# Fitting an antibody to a charged face of a DUF4242 protein

How does an antibody grip a surface where positive and negative charges lie side by side? This site on the DUF4242 domain-containing protein of Mycolicibacterium thermoresistibile is largely helical and crowded with arginines and glutamates, which must give up favorable contacts with water to be buried. All structures and outcomes here are a model's predictions, and none was measured.

Target: MRIHTVRLPCYLVEWYRPEFDTDQVGDTVARLDEGVATMCGEGVEVQLLMTLAMPSDETIFGVFAAHREEDVYEVCRRAGVPVERLATALDARIAGRPWTR

Starting antibody Fv: VH: DVQLQESGPSLVKPSQTLSLTCSVTGDSNIGNEWSWIRKFPGNRLEYMGYVALRGRTNYNPSLKSRISITRDTSKNQYYLDLNSVTTEDTATYYCANSGSGYWGQGTLVTVSA VL: DIVLTQSPATLSVTPGNSVSLSCRASQSIKKLLHWYQQKSHESPRLLIKYADELESGIPSRFSGSGSGTDFTLSINSVETEDFGMYFCQQTRTTNLTFGGGTKLEIK

Predicted structure:
Amino acid sequence: MRIHTVRLPCYLVEWYRPEFDTDQVGDTVARLDEGVATMCGEGVEVQLLMTLAMPSDETIFGVFAAHREEDVYEVCRRAGVPVERLATALDARIAGRPWTR
Amino acid sequence: DVQLQESGPSLVKPSQTLSLTCSVTGDSNIGNEWSWIRKFPGNRLEYMGYVALRGRTNYNPSLKSRISITRDTSKNQYYLDLNSVTTEDTATYYCANSGSGYWGQGTLVTVSA
Amino acid sequence: DIVLTQSPATLSVTPGNSVSLSCRASQSIKKLLHWYQQKSHESPRLLIKYADELESGIPSRFSGSGSGTDFTLSINSVETEDFGMYFCQQTRTTNLTFGGGTKLEIK
């Protein structure tokens, strides 16, 4: 039997957060982690790959991997931070090694 | 399979607190978001709120001042408290699991003097 | 809040014929719209999730379509066990809302 690993689509989610502060970012990330864990426990394949907090733009970005965008919407809704904007990404690459190694 | 069963009084007097229990049996590993929904006479459904795995809640804004949803993980039970009821709170009350889409059988609660 | 308007309120049909039920949202909910059936003296049963995904164990005569604000539940060749109430529900926002329902009854 040949097993093929299916690469999951990636989604970029953004949330606008006026009056940006660090505690708000930490709470949002913790809520998203709980939402992902809950959905995974229900058998849904979804991951939060990274978050970016951008104070000057008053924006938080989250990058998710999932089979469909509806799962990303559901994670965010359950986390209490419903999707404000979502875009499908062609690729998400996270550098795993230092270049000098 | 998950089974949900609502329990509590079928008659509550105005101004009292309506308290209901949702008991969950079977495979309780499905879904960690537990909701309360009610169906009024005339078939209108109203989402009341939920409690999540770690106790975080979200309530319908119209009920926020008088609703409390809690859980007891040791008993696998979820609770609804609705304070200061009026005859307009007469409805069939359901608990539901968001992830699985399973609902309990519902319990009719009548609010009358 | 997102208002879901279902039409018609009542739909009379002879078994064997096909029907379509409408649900309209007050603002875009993308595909985050779900359909439930509730027969007399029973709990609601999930039929369709995310506008067009048939739930496991639901007969293939049921189907859903739509995105954004306009959604349709279709039942091909209605059977006698299909009579009852049908509700749409949105999960786009944290304050979940339901439509007013469509009663499917025998003609």

Numbering is sequential along each chain and follows no antibody scheme. Antibody residues are marked heavy or light, and each mutant is built from and compared with the best design so far.

## The heavy and light chain loops

Problem: What do heavy Leu53Pro and light Tyr50Ile do to the starting design?

Solution: The mutant scores about level with it and is set aside. Light Ile50 keeps the tyrosine's contact with target Glu70 but loses target Arg68. Heavy Pro53, like the leucine, only grazes the target. Neither original side chain appears essential.

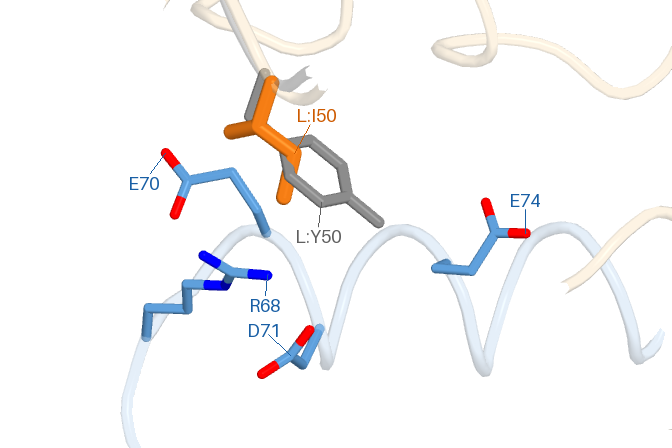
Light Tyr50Ile near target Arg68 and Glu70, with the old side chain gray, the new one orange and target residues blue. Throughout, dashed lines are the polar contacts of just the one model drawn; the text follows the consensus of the predictions, so the two can differ.

Problem: How do heavy Tyr50Ser and light Leu96Arg fare together?

Solution: They score far below the start and are dropped. Heavy Tyr50 was hydrogen-bonded to the backbone of target Arg78, and light Leu96 lay against target Arg77. The mutant has no reliable pose, but serine may be too short for that bond, and the new arginine may repel target Arg77.

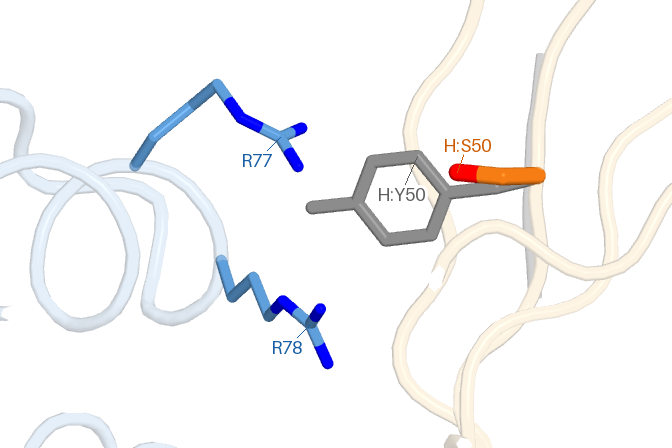
Heavy Tyr50Ser beside target Arg77 and Arg78.

Problem: What follows from heavy Asn32Tyr and heavy Leu53Met?

Solution: Binding is about as likely, by the model, so the start stays. Heavy Tyr32 rests on target Thr38 as the asparagine did, while heavy Met53 meets target Glu34 more fully than leucine. Extra bulk here seems to add little.

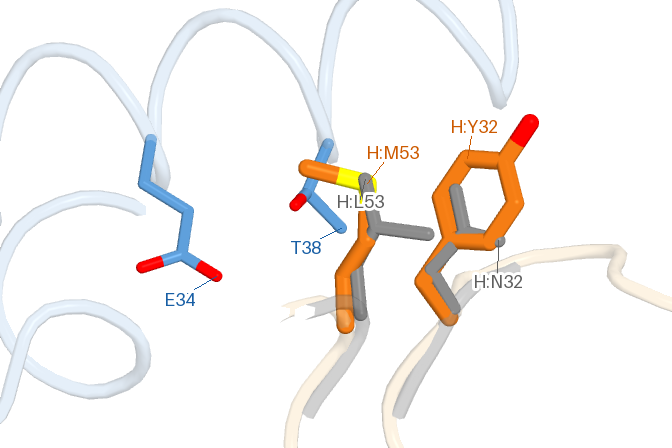
Heavy Asn32Tyr and Leu53Met near target Glu34 and Thr38.

Problem: What is the effect of light Glu53Asp with light Thr94Leu?

Solution: This mutant scores above the start and becomes the best design so far. Light Asp53 preserves the salt bridge to target Arg68. Light Leu94 keeps threonine's contacts with target Gly80 and Pro82 and adds target Arg77, while heavy Leu53 settles against target Glu34. Leucine plausibly suits the proline ring and the arginine's hydrocarbon stem, though neither change is tested alone.

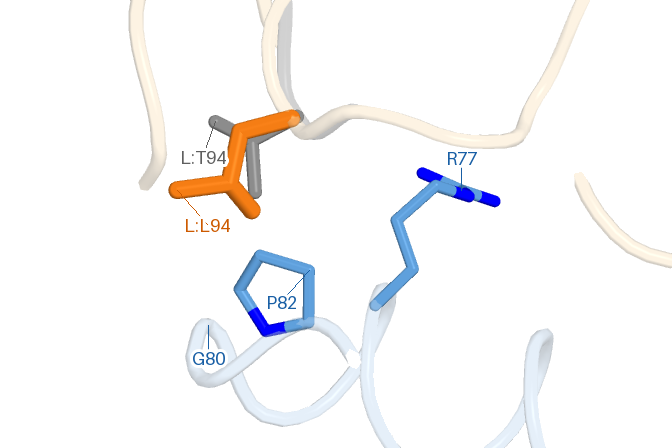
Light Thr94Leu beside target Arg77, Gly80 and Pro82.

## Around target Arg31 and Arg78

Problem: Where do heavy Arg56Gly and light Leu96Trp leave the design?

Solution: It is far less likely to bind, by the model, and both are discarded. Heavy Arg56, despite its like charge, lay against target Arg31, as well as touching target Ala79 and bonding to the backbone of target Arg78. Glycine has no side chain to offer, and tryptophan may crowd target Arg77 where light Leu96 fitted. Without a dependable pose, both explanations are tentative.

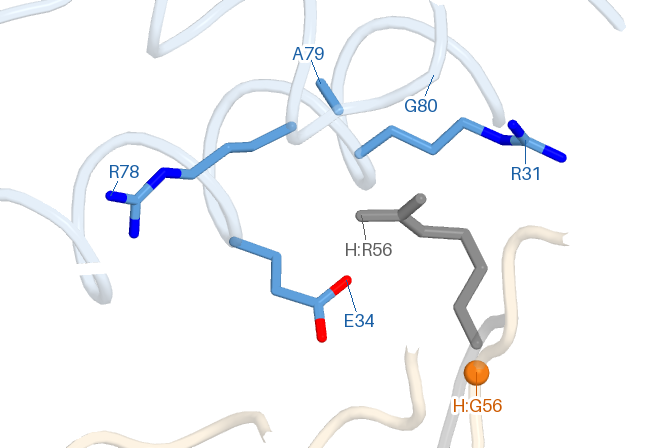
Heavy Arg56Gly among target Arg31, Glu34, Arg78 and Ala79.

Problem: What happens with heavy Glu33Asp and heavy Asn58Glu?

Solution: The mutant is more likely to bind, by the model, and both changes carry forward. Heavy Glu33, paired with target Arg77 at the start, only brushed target Arg77 and Arg78 in the preceding design. The shorter aspartate forms a salt bridge with target Arg78, against which heavy Tyr50 now also packs. Heavy Glu58 pairs with target Arg31, where asparagine had no steady partner. Well-placed negative charge is the likely reason, from either change or both.

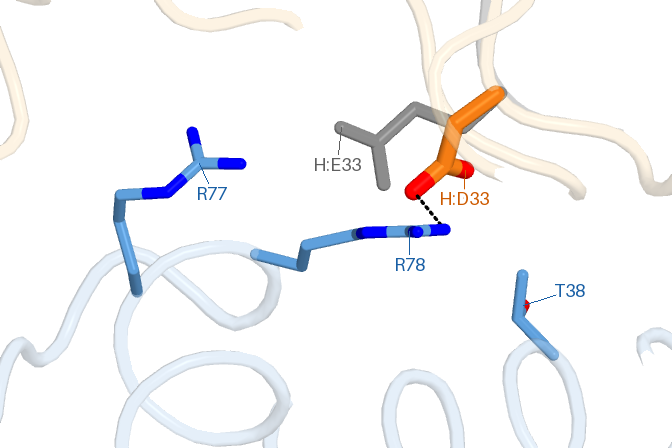
Heavy Glu33Asp near target Thr38, Arg77 and Arg78.

## The target's Glu34 helix and its surroundings

Problem: How does a mutant with heavy Ala52Thr and heavy Leu53Arg compare?

Solution: It roughly ties the best design so far and is not kept. Heavy Thr52 hydrogen-bonds to target Glu34, which alanine hardly reached, while heavy Arg53 stays as peripheral as leucine. The new bond may merely repay the cost of displacing water.

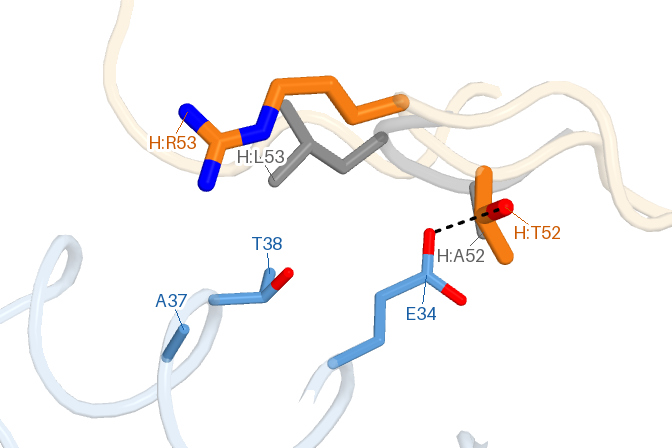
Heavy Ala52Thr and Leu53Arg near target Glu34, Ala37 and Thr38.

Problem: What if heavy Leu53Arg comes with heavy Ser98Gly?

Solution: Predicted binding is essentially unchanged, and neither is retained. Heavy Arg53 lies against target Glu34 without forming a salt bridge. Heavy Gly98 skims target Glu74 and Arg78, much as serine skimmed the latter. Opposite charges can evidently be neighbors without pairing.

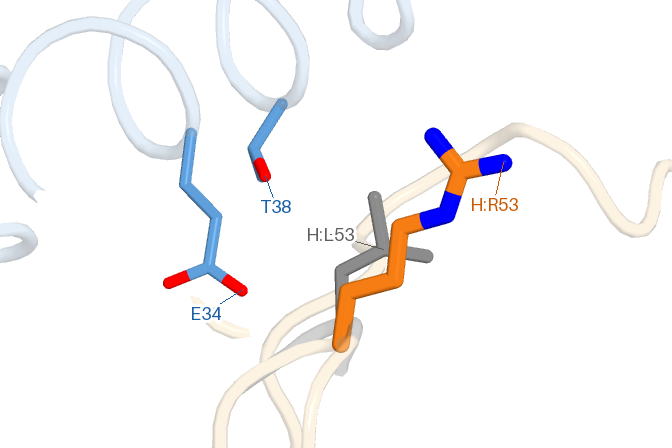
Heavy Leu53Arg beside target Glu34 and Thr38.

Problem: What comes of combining heavy Ser98Gly with light Thr91Ser?

Solution: The pair scores about even with the best design so far, which stands. The backbone of heavy Gly98 gains a hydrogen bond to target Arg78, with no evident benefit. Light Ser91, like threonine, has only glancing contact with target Glu74 and Arg77.

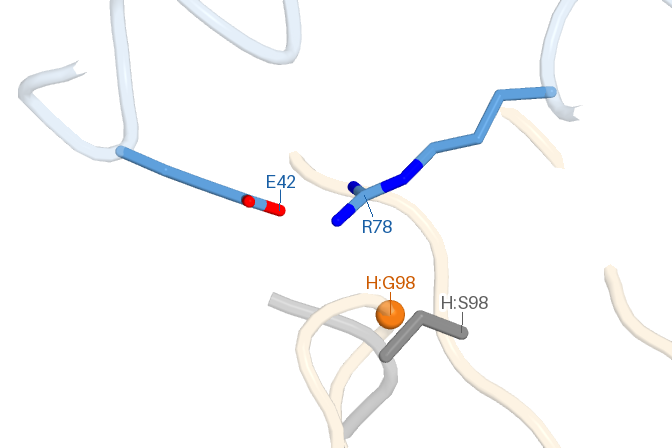
Heavy Ser98Gly near target Glu42 and Arg78.

Problem: How does the design respond to heavy Gly31Gln and heavy Leu53Arg?

Solution: It is about equally likely to bind, by the model, so neither stays. Heavy position 31 trades a faint contact with target Glu42 for one with target Thr38. Heavy Arg53 presses closer than leucine to target Glu34 and Thr38, and heavy Asn32 meets target Glu42. Added packing along this helix again seems to matter little.

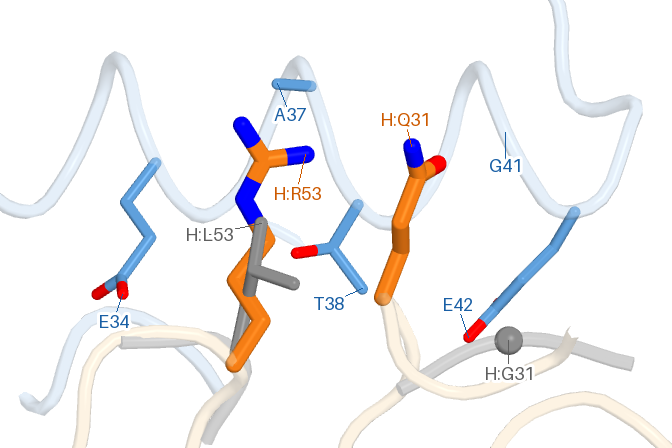
Heavy Leu53Arg and Gly31Gln near target Glu34, Thr38 and Glu42.

Problem: What results when heavy Leu53Arg joins light Thr91Ser?

Solution: The mutant scores far below the best design so far and is rejected. The model cannot place it with confidence. Both original residues touched the target only lightly, and each change was tolerated with other partners, so the contacts do not explain this result.

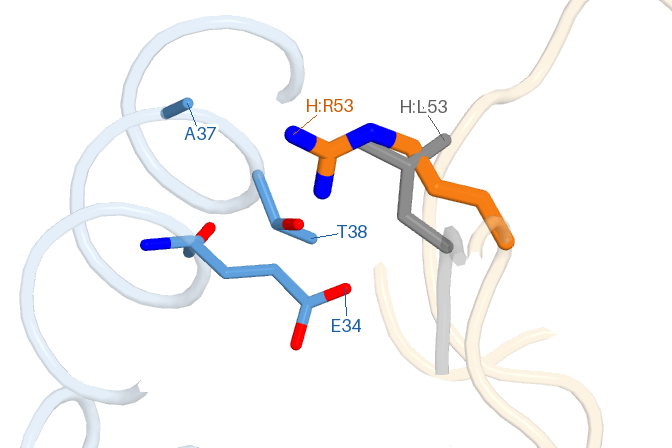
Heavy Leu53Arg near target Glu34, Ala37 and Thr38.

Problem: What do heavy Gly31Asp and heavy Arg54Lys do?

Solution: They leave predicted binding about where it was and are not adopted. Heavy Asp31 grazes target Thr38 in place of target Glu42. Heavy Lys54 rests on target Glu34 and keeps the hydrogen bond to it. That bond uses the antibody's backbone, which may explain why lysine can stand in.

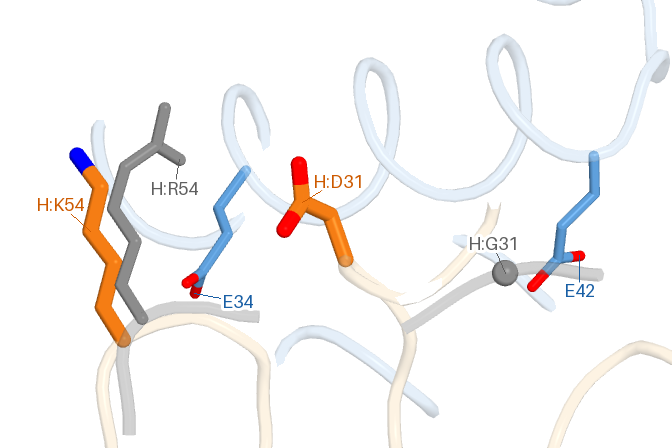
Heavy Arg54Lys and Gly31Asp near target Glu34 and Glu42.

## The target surface from Glu70 to Pro82

Problem: How do heavy Tyr50Arg and heavy Arg54Leu fare?

Solution: Binding is far less likely, by the model, and both are dropped. No trustworthy pose emerges. Heavy Tyr50 both packed against target Arg78 and bonded to its backbone, so arginine there probably brings like charges together. Heavy Leu54 could in principle keep the backbone bond to target Glu34, but it removes a positive charge near that acid and may share the blame.

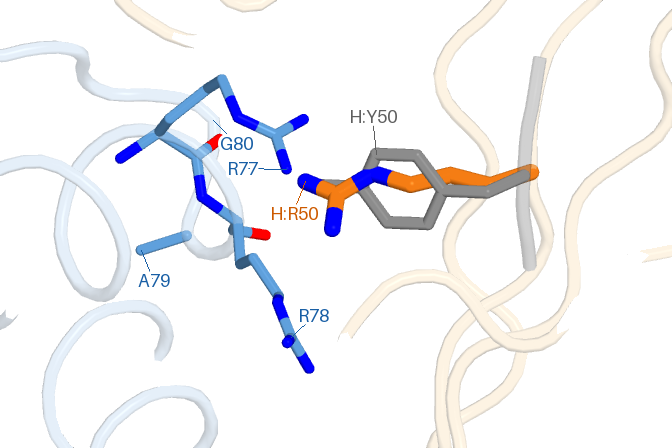
Heavy Tyr50Arg beside target Arg77, Arg78, Ala79 and Gly80.

Problem: What is the effect of heavy Glu58Asn with light Leu94Thr?

Solution: This return to two starting residues scores below the best design so far and is not kept. Heavy Asn58 loses the salt bridge to target Arg31, whereas light Thr94 still reaches target Arg77, Gly80 and Pro82. The lost bridge is the more visible cause, although leucine's larger nonpolar surface may also count.

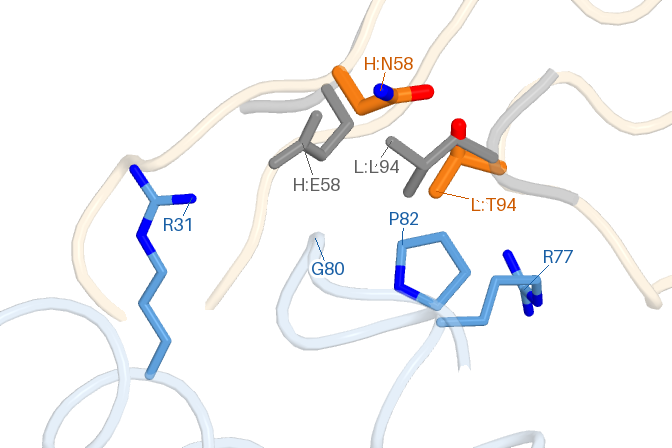
Light Leu94Thr and heavy Glu58Asn with target Arg31, Arg77, Gly80 and Pro82.

Problem: Where do light Leu32Met and light Leu94Ile lead?

Solution: The mutant scores on a par with the best design so far, which remains in place. Light Met32 keeps target Glu70 and Tyr73 and adds target Glu74. Light Ile94 holds target Gly80 and Pro82 but loses target Arg77. Either similar nonpolar side chains serve equally well, or a gain and a loss cancel.

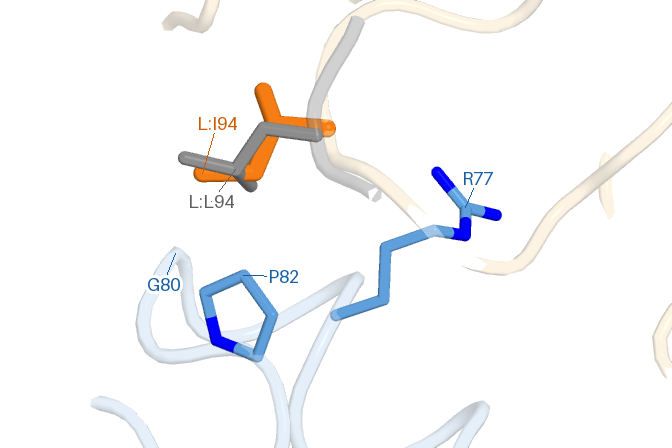
Light Leu94Ile beside target Arg77, Gly80 and Pro82.

Problem: What happens with heavy Asp33Asn and light Leu32Phe?

Solution: By the model, this mutant is far less likely to bind, and it is discarded. Asparagine resembles heavy Asp33 in shape but lacks the charge that paired with target Arg78. A rigid phenylalanine may also fit poorly where light Leu32 met target Glu70 and Tyr73. The pose is too uncertain to support either reading over the other.

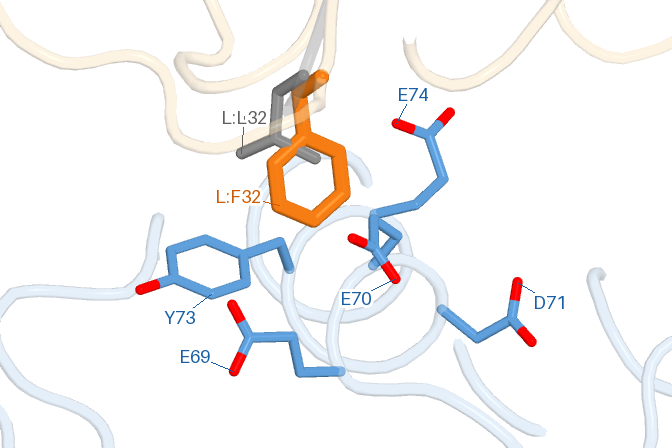
Light Leu32Phe near target Glu70, Tyr73 and Glu74.

Problem: How does heavy Tyr50Phe with light Leu96Trp compare?

Solution: It scores far below the best design so far and goes no further. The model finds no convincing placement. Phenylalanine keeps the ring but lacks the hydroxyl that presumably bonds to the backbone of target Arg78. Tryptophan may be too large for leucine's place against target Arg77, so the hydroxyl's role is not isolated.

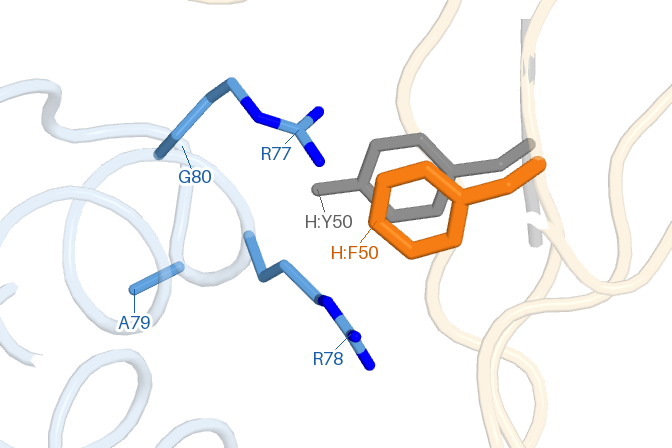
Heavy Tyr50Phe beside target Arg77, Arg78, Ala79 and Gly80.

Problem: What follows from heavy Asp33Thr and light Thr91Arg?

Solution: The pair makes binding far less likely, by the model, and is left out. No pose is reliable, but threonine cannot replace the salt bridge to target Arg78. Light Arg91 would also put a long, positive side chain where threonine just brushed target Glu74 and Arg77, perhaps crowding or repelling the latter.

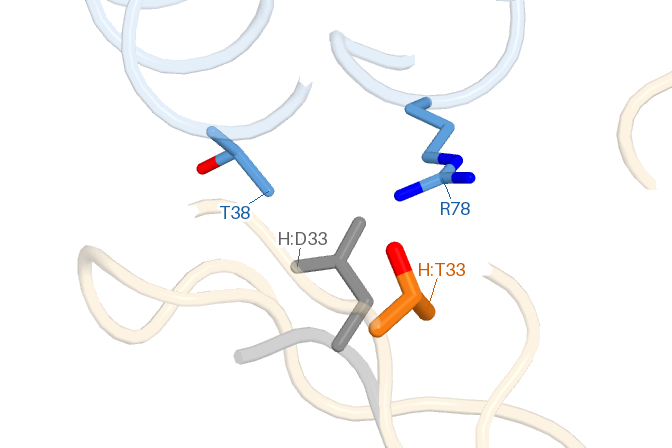
Heavy Asp33Thr near target Thr38 and Arg78.

## The whole interface

The best design overall carries heavy Glu33Asp, heavy Asn58Glu, light Glu53Asp and light Thr94Leu. It scores far above the start, and the model has moderate confidence in its interface.

Final design: VH: DVQLQESGPSLVKPSQTLSLTCSVTGDSNIGNDWSWIRKFPGNRLEYMGYVALRGRTEYNPSLKSRISITRDTSKNQYYLDLNSVTTEDTATYYCANSGSGYWGQGTLVTVSA VL: DIVLTQSPATLSVTPGNSVSLSCRASQSIKKLLHWYQQKSHESPRLLIKYADDLESGIPSRFSGSGSGTDFTLSINSVETEDFGMYFCQQTRTLNLTFGGGTKLEIK

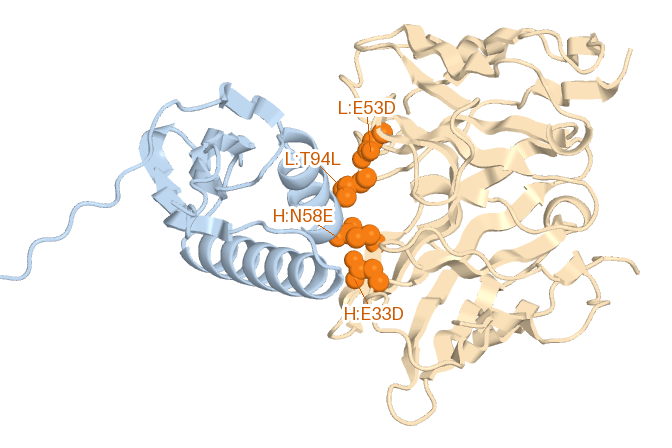
The final complex, with the target pale blue, the antibody pale orange and side chains that differ from the start as orange spheres.

The predictions favor acids placed to pair with the target's arginines: heavy Asp33 with target Arg78, heavy Glu58 with target Arg31, and light Asp53 with target Arg68. They also favor keeping heavy Tyr50 and heavy Arg56, which hydrogen-bond to the backbone of target Arg78.

On the light chain, they favor medium-sized nonpolar side chains: light Leu96 on target Arg77, light Leu94 on target Gly80 and Pro82, and light Leu32 on target Glu70 and Tyr73. Light Lys30 pairs with target Glu69 and light Arg92 bonds to the backbone of target Val83, though neither is varied here. Extra contacts from heavy positions 31, 32, 52 and 53 bring no clear predicted gain.

The predictions disfavor mutants that neutralize heavy Asp33, replace heavy Tyr50 or Arg56, or put bulky or positive residues at light 91 or 96. Because the changes come in pairs, these warnings apply most firmly to the combinations tried. Even changes tolerated in other mutants, such as heavy Leu53Arg and light Thr91Ser, can sharply lower predicted binding when combined.